The target is a thioesterase from Halieaceae.

Target sequence: MPRRTITLPEHFLFATHYDVLYSDVNAANHLGADRLLSIAMEAQLRFIRQLGHSKAIAFEEAGLIMAHAETAYLAEADYGDRLRVELGAREVEQKSFQFVYRISKDDSGEEVARVATTLLFFDYQTRRVVAVPDDFRAQVTAPAVSPPWPG

Starting minibinder sequence: GDEYMNINIRPAREADAGKPLLDPGDPREMASLQAAILAALRAFEASGADELEHVAEIEANGVPLRIEFDLER

Predicted structure:
């Protein structure tokens, strides 16, 4: 069957680093495919915290809920590799959006993986999916922030 | 190895389409999902199948999930 391709966003909003841990390595001595989503979620958390510190968006009354996830593992990574994890948004609709990640080796630029998640805003008090907040929509659809967040 | 592995994760039942899989801000829910992905991957590896595609159904965070594995070269 043809390989599914995760489409990258037009620009990335955030970048961070992740050092491959011994516990991330499978029996073949490579970063396990099962770890890719967790690495993306670490980057997501770092990005959301950066947004809160910049006063762009407060996430405390509504949380992100993941409705779908896809990973593509493109080249091996090993214990001790320093990965660059870049995050951007795609398909920003009224009540849903995607975060899409490009994971690469920091030193060489070799692409290791892509991750796509479909996310919803969920209000825990009303127990309802709500519209993507206007300030969040503006933040993630604006032109790229030139300097990345610290990793 | 695991390189060239594509993984697709969604609710297993049509009635659950579009429902949340987890709260990504809750590390326990993320850990449970990661464990489910690993368990499904290990079962695929242990099957000894020559197939490039595999589908598993496994529960995480109270939701039956469909996890599709696809080896591309």
């Amino acid at each position: 069957m043809p390989r599914r391709t995760i489409t990258l966003p037009e620009h990335f909003l955030f970048a961070t680093h992740y050092d491959v841990l011994y516990s991330d390595v499978n029996a073949a001595n490579h970063l396990g495919a099962d770890r890719l989503l967790s690495i993306a979620m670490e980057a997501q958390l770092r990005f959301i915290r950066q947004l809160g510190h910049s006063k762009a968006i407060a996430f405390e009354e509504a949380g992100l809920i993941m409705a779908h996830a896809e990973t593509a593992y493109l080249a091996e990574a090993d214990y001790g590799d320093r990965l660059r994890v870049e995050l951007g948004a795609r398909e920003v609709e009224q009540k849903s959006f995607q975060f899409v990640y490009r994971i690469s080796k920091d030193d060489s630029g070799e692409e290791v993986a892509r991750v796509a998640t479909t996310l919803l805003f969920f209000d825990y008090q009303t127990r309802r999916v709500v519209a993507v907040p206007d300030d969040f929509r503006a933040q993630v659809t604006a032109p790229a922030v030139s300097p990345p967040w610290p990793g | 190895g695991d390189e060239y592995m594509n993984i697709n994760i969604r609710p297993a039942r049509e009635a659950d389409a579009g429902k949340p899989l987890l709260d990504p801000g809750d590390p326990r829910e993320m850990a449970s999902l990661q464990a489910a992905i690993l368990a499904a991957l290990r079962a695929f590896e242990a099957s000894g199948a020559d197939e490039l595609e595999h589908v598993a159904e496994i529960e995480a965070n109270g939701v039956p999930l469909r996890i599709e594995f696809d080896l591309e070269r």

All structures and changes in binding described here are computed predictions, and none has been checked by measurement.

Q: What happens when the binder's opening loop takes two replacements, aspartate 2 to asparagine and glutamate 3 to leucine?

A: The pair is expected to enhance affinity, and this design becomes the template. The old acids sat near the target's Asp34 and Glu76, respectively. Leu3 now rests against Glu76, while Asn2 gives up hydrogen bonds to target Asn26 and Ala33 and only grazes Leu74. Relief of charge repulsion is a plausible cause, though neither replacement can be credited alone.

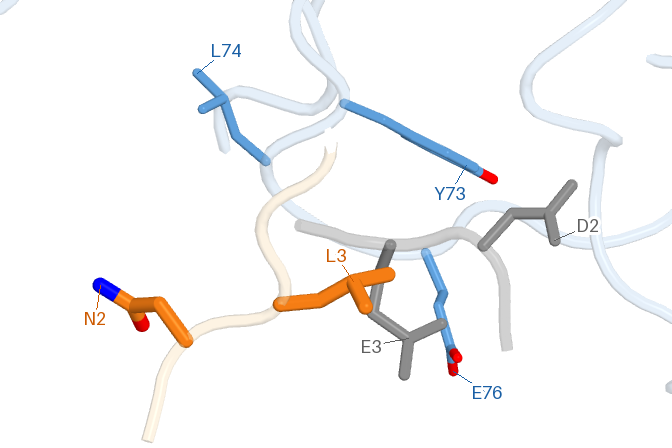
Aspartate 2 to asparagine and glutamate 3 to leucine, with old side chains gray, new ones orange, and target Tyr73, Leu74 and Glu76 blue. Throughout, dashed lines are the polar contacts of just the one model drawn; the description keeps to bonds found in a majority of the models.

Q: How about glycine 18 to serine in a binder loop, with glutamine 34 to aspartate in its first helix?

A: This trial is expected to reduce affinity sharply. Ser18 loses glycine's faint contact with the target. Binder Gln34 hydrogen-bonded to target Asp34 and Ser38; the aspartate keeps the Ser38 bond and forms a salt bridge with Arg35. Placing an acid near the target's Asp34 may outweigh that bridge, or the loop may need glycine's flexibility.

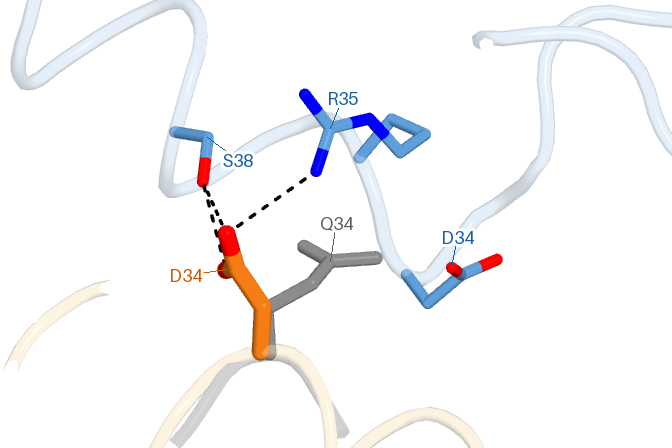
Glutamine 34 to aspartate, beside target Asp34, Arg35 and Ser38.

Q: What does lysine 19 to leucine do in the same loop?

A: Affinity is expected to fall. Either side chain only brushes target Met66 and Ala67, but neighboring binder Pro20 loses its packing against target Leu120 and Val129, suggesting an indirect effect on the loop.

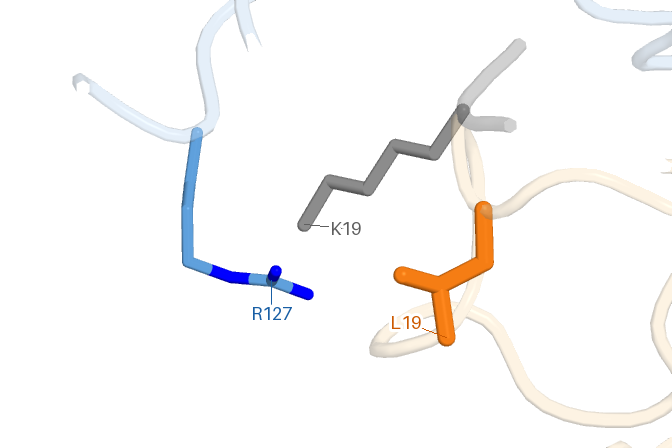
Lysine 19 to leucine, with target Arg127.

Q: What follows from isoleucine 7 to leucine in the binder's first strand, plus proline 24 to methionine in the loop?

A: Together they are expected to reduce affinity. Leu7 keeps the backbone hydrogen bond to target Thr71 but loses isoleucine's contact with Ala33. Met24 adds a backbone bond to target Leu64, which apparently cannot offset the other changes.

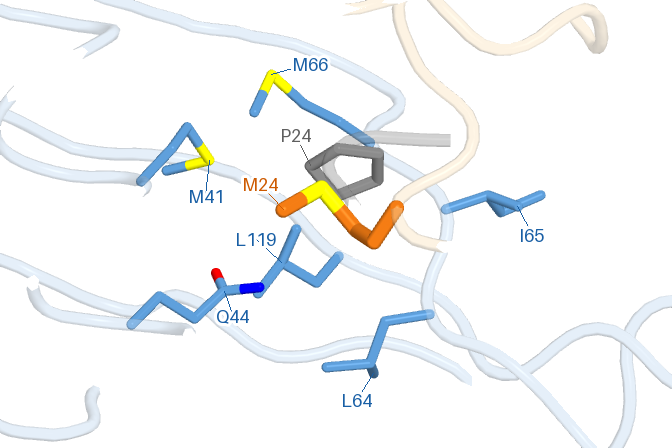
Proline 24 to methionine, among target Met41, Leu64, Ile65 and Met66.

Q: And tyrosine 4 to glutamate with proline 11 to tryptophan, both in the first strand?

A: A large drop in affinity is expected. Tyr4 lay against target Arg3 and Leu74 and hydrogen-bonded to the backbone of Arg4; glutamate retains only the Leu74 contact. Trp11 settles against target Ala67. Losing the aromatic ring may be costly, although removing the rigid proline could also matter.

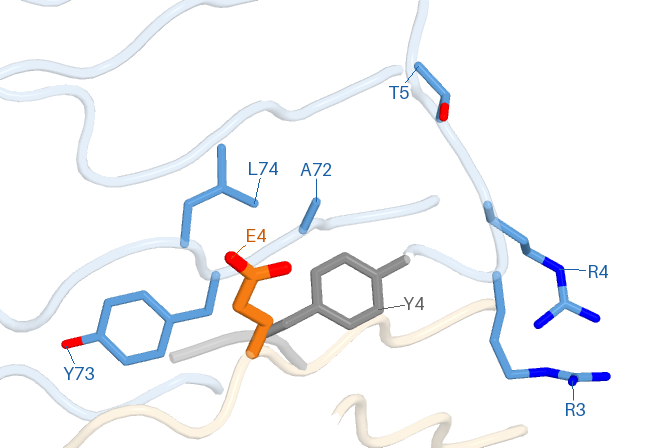
Tyrosine 4 to glutamate, near target Arg3, Arg4 and Leu74.

Q: How does the loop take leucine 22 to glutamine?

A: The replacement is expected to reduce affinity. Gln22 still touches target Met66, but the backbone hydrogen bond to it disappears, and binder Pro20 leaves target Leu120 and Val129. A polar amide probably seats the loop less well against this nonpolar surface.

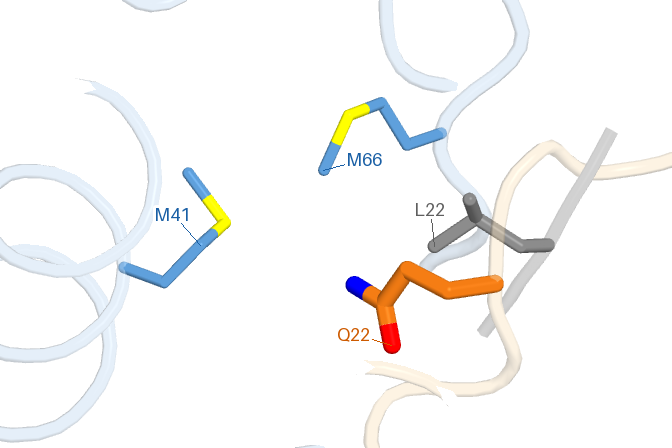
Leucine 22 to glutamine, next to target Met41 and Met66.

Q: What about glutamine 34 to arginine in the binder's first helix?

A: This is expected to enhance affinity, and it is carried forward in the template. Glutamine's hydrogen bonds to target Asp34 and Ser38 give way to a salt bridge with Asp34 and packing against Asp34 and Arg35. Pairing with the acid seems to outweigh the like charge of the target's Arg35.

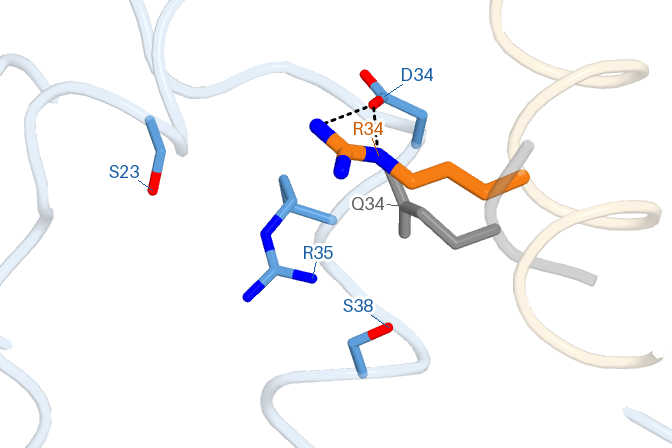
Glutamine 34 to arginine, with target Ser23, Asp34, Arg35 and Ser38.

Q: What comes of isoleucine 7 to threonine and isoleucine 9 to leucine in the first strand?

A: They are expected to reduce affinity greatly. The backbone bonds to target Thr71 and Ala69 persist, so the local contacts do not explain the loss. Farther along the binder, Asn2 releases target Arg3 and Leu3 leaves target Tyr73.

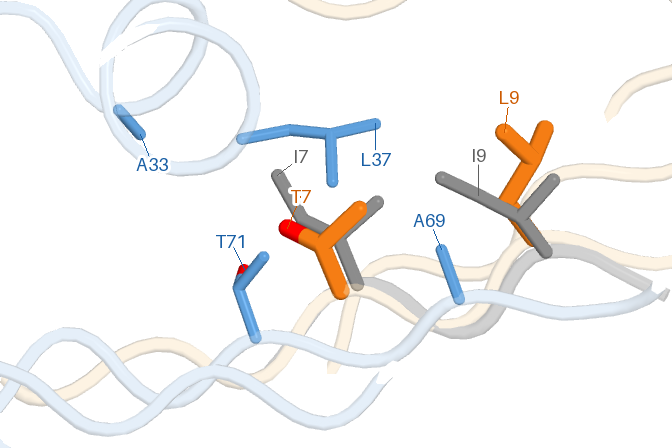
Isoleucine 7 to threonine and isoleucine 9 to leucine, with target Ala33, Leu37, Ala69 and Thr71.

Q: On that strand, what do asparagine 6 to serine and asparagine 8 to aspartate do?

A: Affinity is expected to stay about level, so the template stands. The asparagines' hydrogen bonds to target Glu70 and His68 fade to glancing contacts. The binder shifts, and new bonds from its Leu3 backbone to target Tyr73 and from its Tyr4 to target Glu70 may compensate.

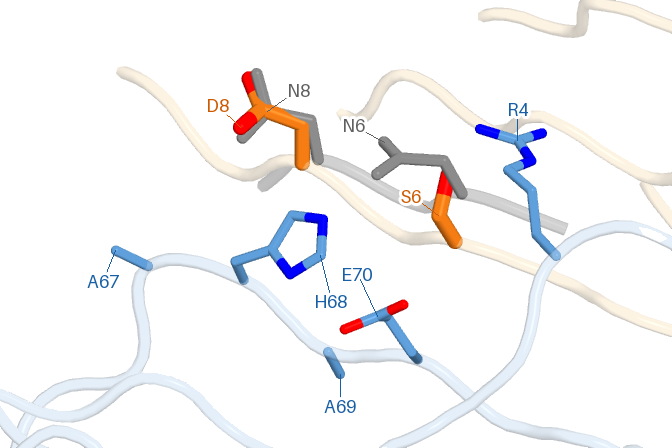
Asparagine 6 to serine and asparagine 8 to aspartate, near target Arg4, His68 and Glu70.

Q: How does leucine 3 to phenylalanine fare in the opening loop?

A: It is expected to reduce affinity. Leucine lay across target Tyr73, Leu74, Ala75 and Glu76, whereas phenylalanine packs only against Tyr73. The larger, flat ring seems to fit this stretch less well than a branched side chain.

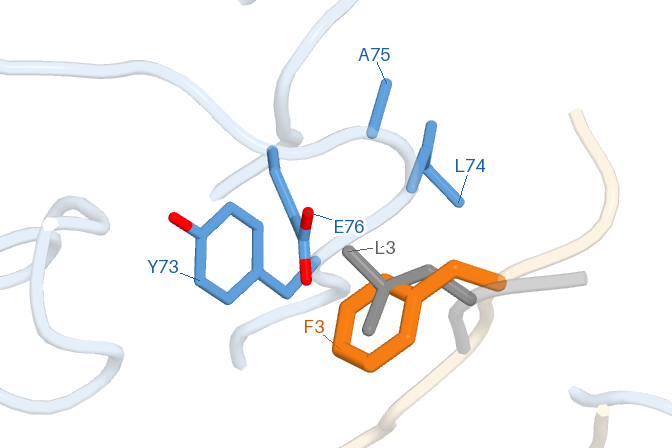
Leucine 3 to phenylalanine, beside target Tyr73 through Glu76.

Q: What about methionine 5 to lysine in the first strand and glutamate 72 to aspartate in the third?

A: Little change in affinity is expected, and neither is kept. Lys5 preserves the backbone bond and packing with target Tyr73, its long side chain perhaps standing in for methionine's. Asp72, though shorter than glutamate, still forms the salt bridge with target Arg3.

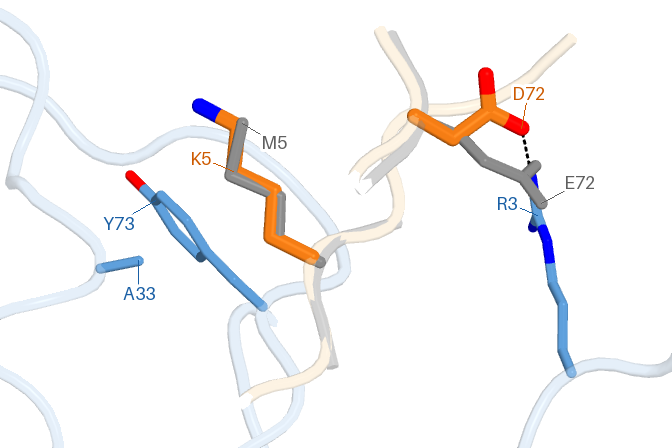
Methionine 5 to lysine and glutamate 72 to aspartate, with target Arg3, Ala33 and Tyr73.

Q: What happens with the loop replacements leucine 3 to glutamine and leucine 22 to phenylalanine?

A: Reduced affinity is expected. Gln3 merely skims target Tyr73, Leu74 and Ala75, where leucine packed, while Phe22 retains the backbone bond and packing with target Met66. This points toward position 3, though the trial does not isolate it.

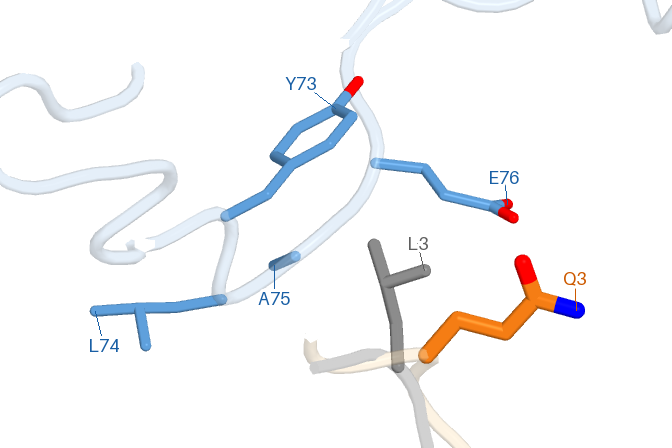
Leucine 3 to glutamine, alongside target Tyr73 through Glu76.

Q: And asparagine 2 to tyrosine with proline 24 to isoleucine, also in loops?

A: The pair is expected to leave affinity much as it was, and the template stays. Tyr2 trades hydrogen bonding with target Arg3 for packing against Arg3 and Leu74 and a bond to the Arg4 backbone. Ile24 newly reaches target Leu64 and Leu119. However, the binder shifts and its Leu3 loses packing, perhaps cancelling the gains.

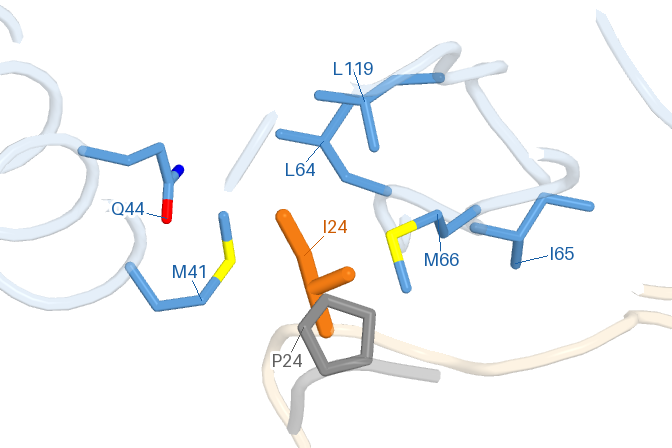
Proline 24 to isoleucine, among target Met41, Leu64, Met66 and Leu119.

Q: What does proline 24 to alanine do alone?

A: Expected affinity is essentially unchanged, and proline stays. Alanine keeps contact with target Met41 but loses Met66, suggesting that the proline ring is dispensable here.

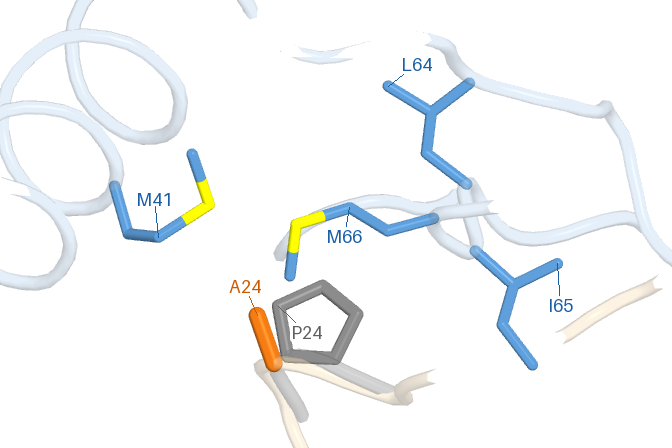
Proline 24 to alanine, near target Met41 and Met66.

Q: How about isoleucine 9 to leucine in the strand, now with aspartate 23 to glutamate in the loop?

A: No clear change in affinity is expected, so neither is adopted. The binder shifts, and Leu9 pairs with target Ala67 instead of Ala69. Glu23 maintains the hydrogen bond to target Tyr124. Leucine can thus be accommodated at position 9, hinting that Thr7 drove the earlier large loss.

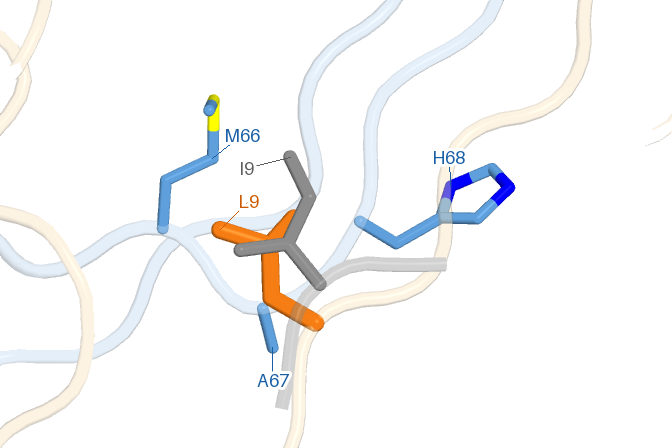
Isoleucine 9 to leucine, with target Met66, Ala67 and His68.

Q: What follows from methionine 5 to tyrosine and isoleucine 9 to methionine in the first strand?

A: Affinity is expected to hold roughly steady, leaving the template in place. The strand slides: Tyr5 pairs with target Thr71 rather than Tyr73, and Met9 with target Ala67 rather than Ala69. Backbone pairing survives in a different register, which may explain the tolerance.

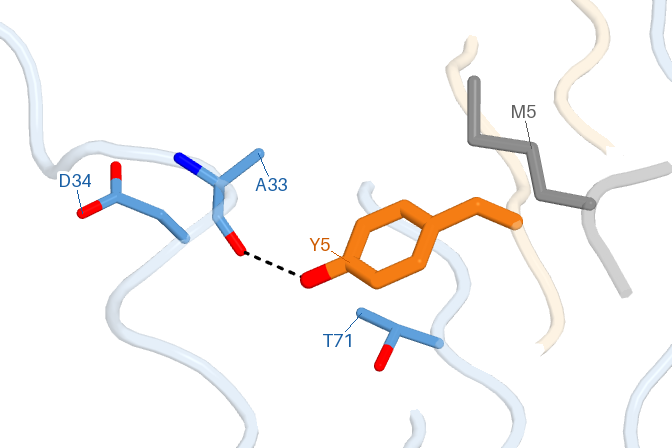
Methionine 5 to tyrosine, beside target Ala33, Asp34 and Thr71.

Q: How does the loop respond to lysine 19 to histidine?

A: This is expected to reduce affinity substantially. Lysine only grazed target Met66, Ala67 and Leu120, and histidine makes no lasting contact. Binder Asn2 also lets go of target Arg3, but the contacts do not account for so large an effect.

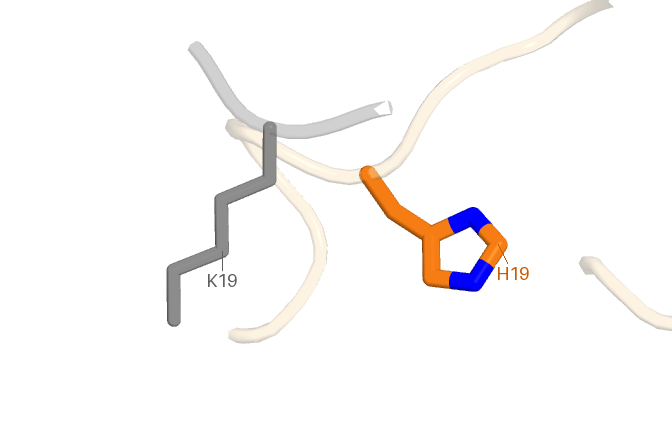
Lysine 19 to histidine, with no target residue near enough to be drawn.

Q: And lysine 19 to glutamate?

A: Reversing the charge is expected to reduce affinity. Glutamate brushes the same target residues as lysine, so the local contacts offer no explanation. Elsewhere, binder Asn2 and Leu3 lose their hold on target Arg3 and Leu74, respectively.

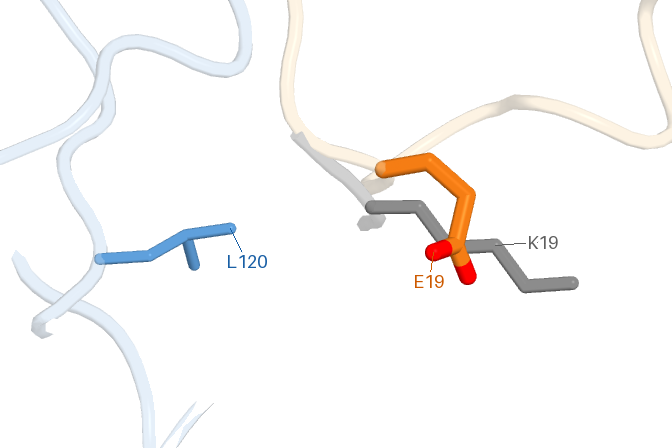
Lysine 19 to glutamate, near target Leu120.

The best design overall carries aspartate 2 to asparagine, glutamate 3 to leucine and glutamine 34 to arginine. Together they are expected to enhance affinity greatly over the start, and the interface is predicted with confidence.

Final sequence: GNLYMNINIRPAREADAGKPLLDPGDPREMASLRAAILAALRAFEASGADELEHVAEIEANGVPLRIEFDLER

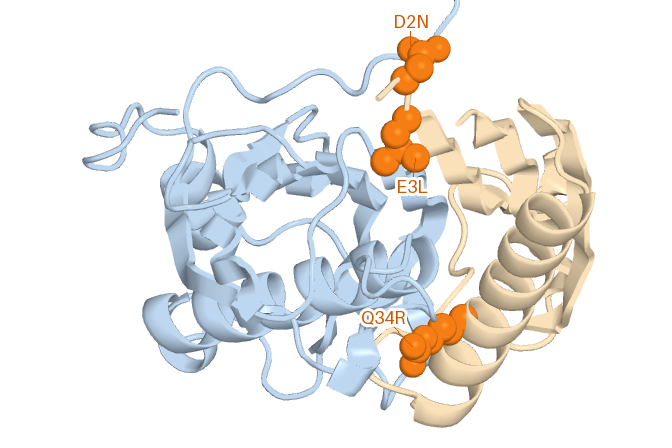
The final complex, with the target pale blue, the binder pale orange, and the binder's new Asn2, Leu3 and Arg34 side chains as orange spheres.

For this target, the predictions favor backbone pairing from binder positions 5, 7 and 9 to target Tyr73, Thr71 and Ala69, continued by binder positions 21 and 22 on target Met66. They favor leucine at position 3 along target Tyr73 to Glu76, a neutral residue at position 2, and arginine at position 34 facing the target's Asp34. In the longer loop, they favor keeping Leu22, with Pro20 seated on target Leu120, Phe122 and Val129, and keeping Lys19, although its role is unexplained. Binder Tyr4 and Ile7 also look worth preserving, on evidence from paired replacements only.

Binder positions 5, 6, 8, 9, 23, 24 and 72 accept some changes without predicted gain, often with a shift in pose. The predictions disfavor phenylalanine at position 3, glutamine at 22, and leucine, histidine or glutamate at 19. Less certainly, they argue against acids at positions 2, 3, 4 and 34, glutamine at 3 and threonine at 7.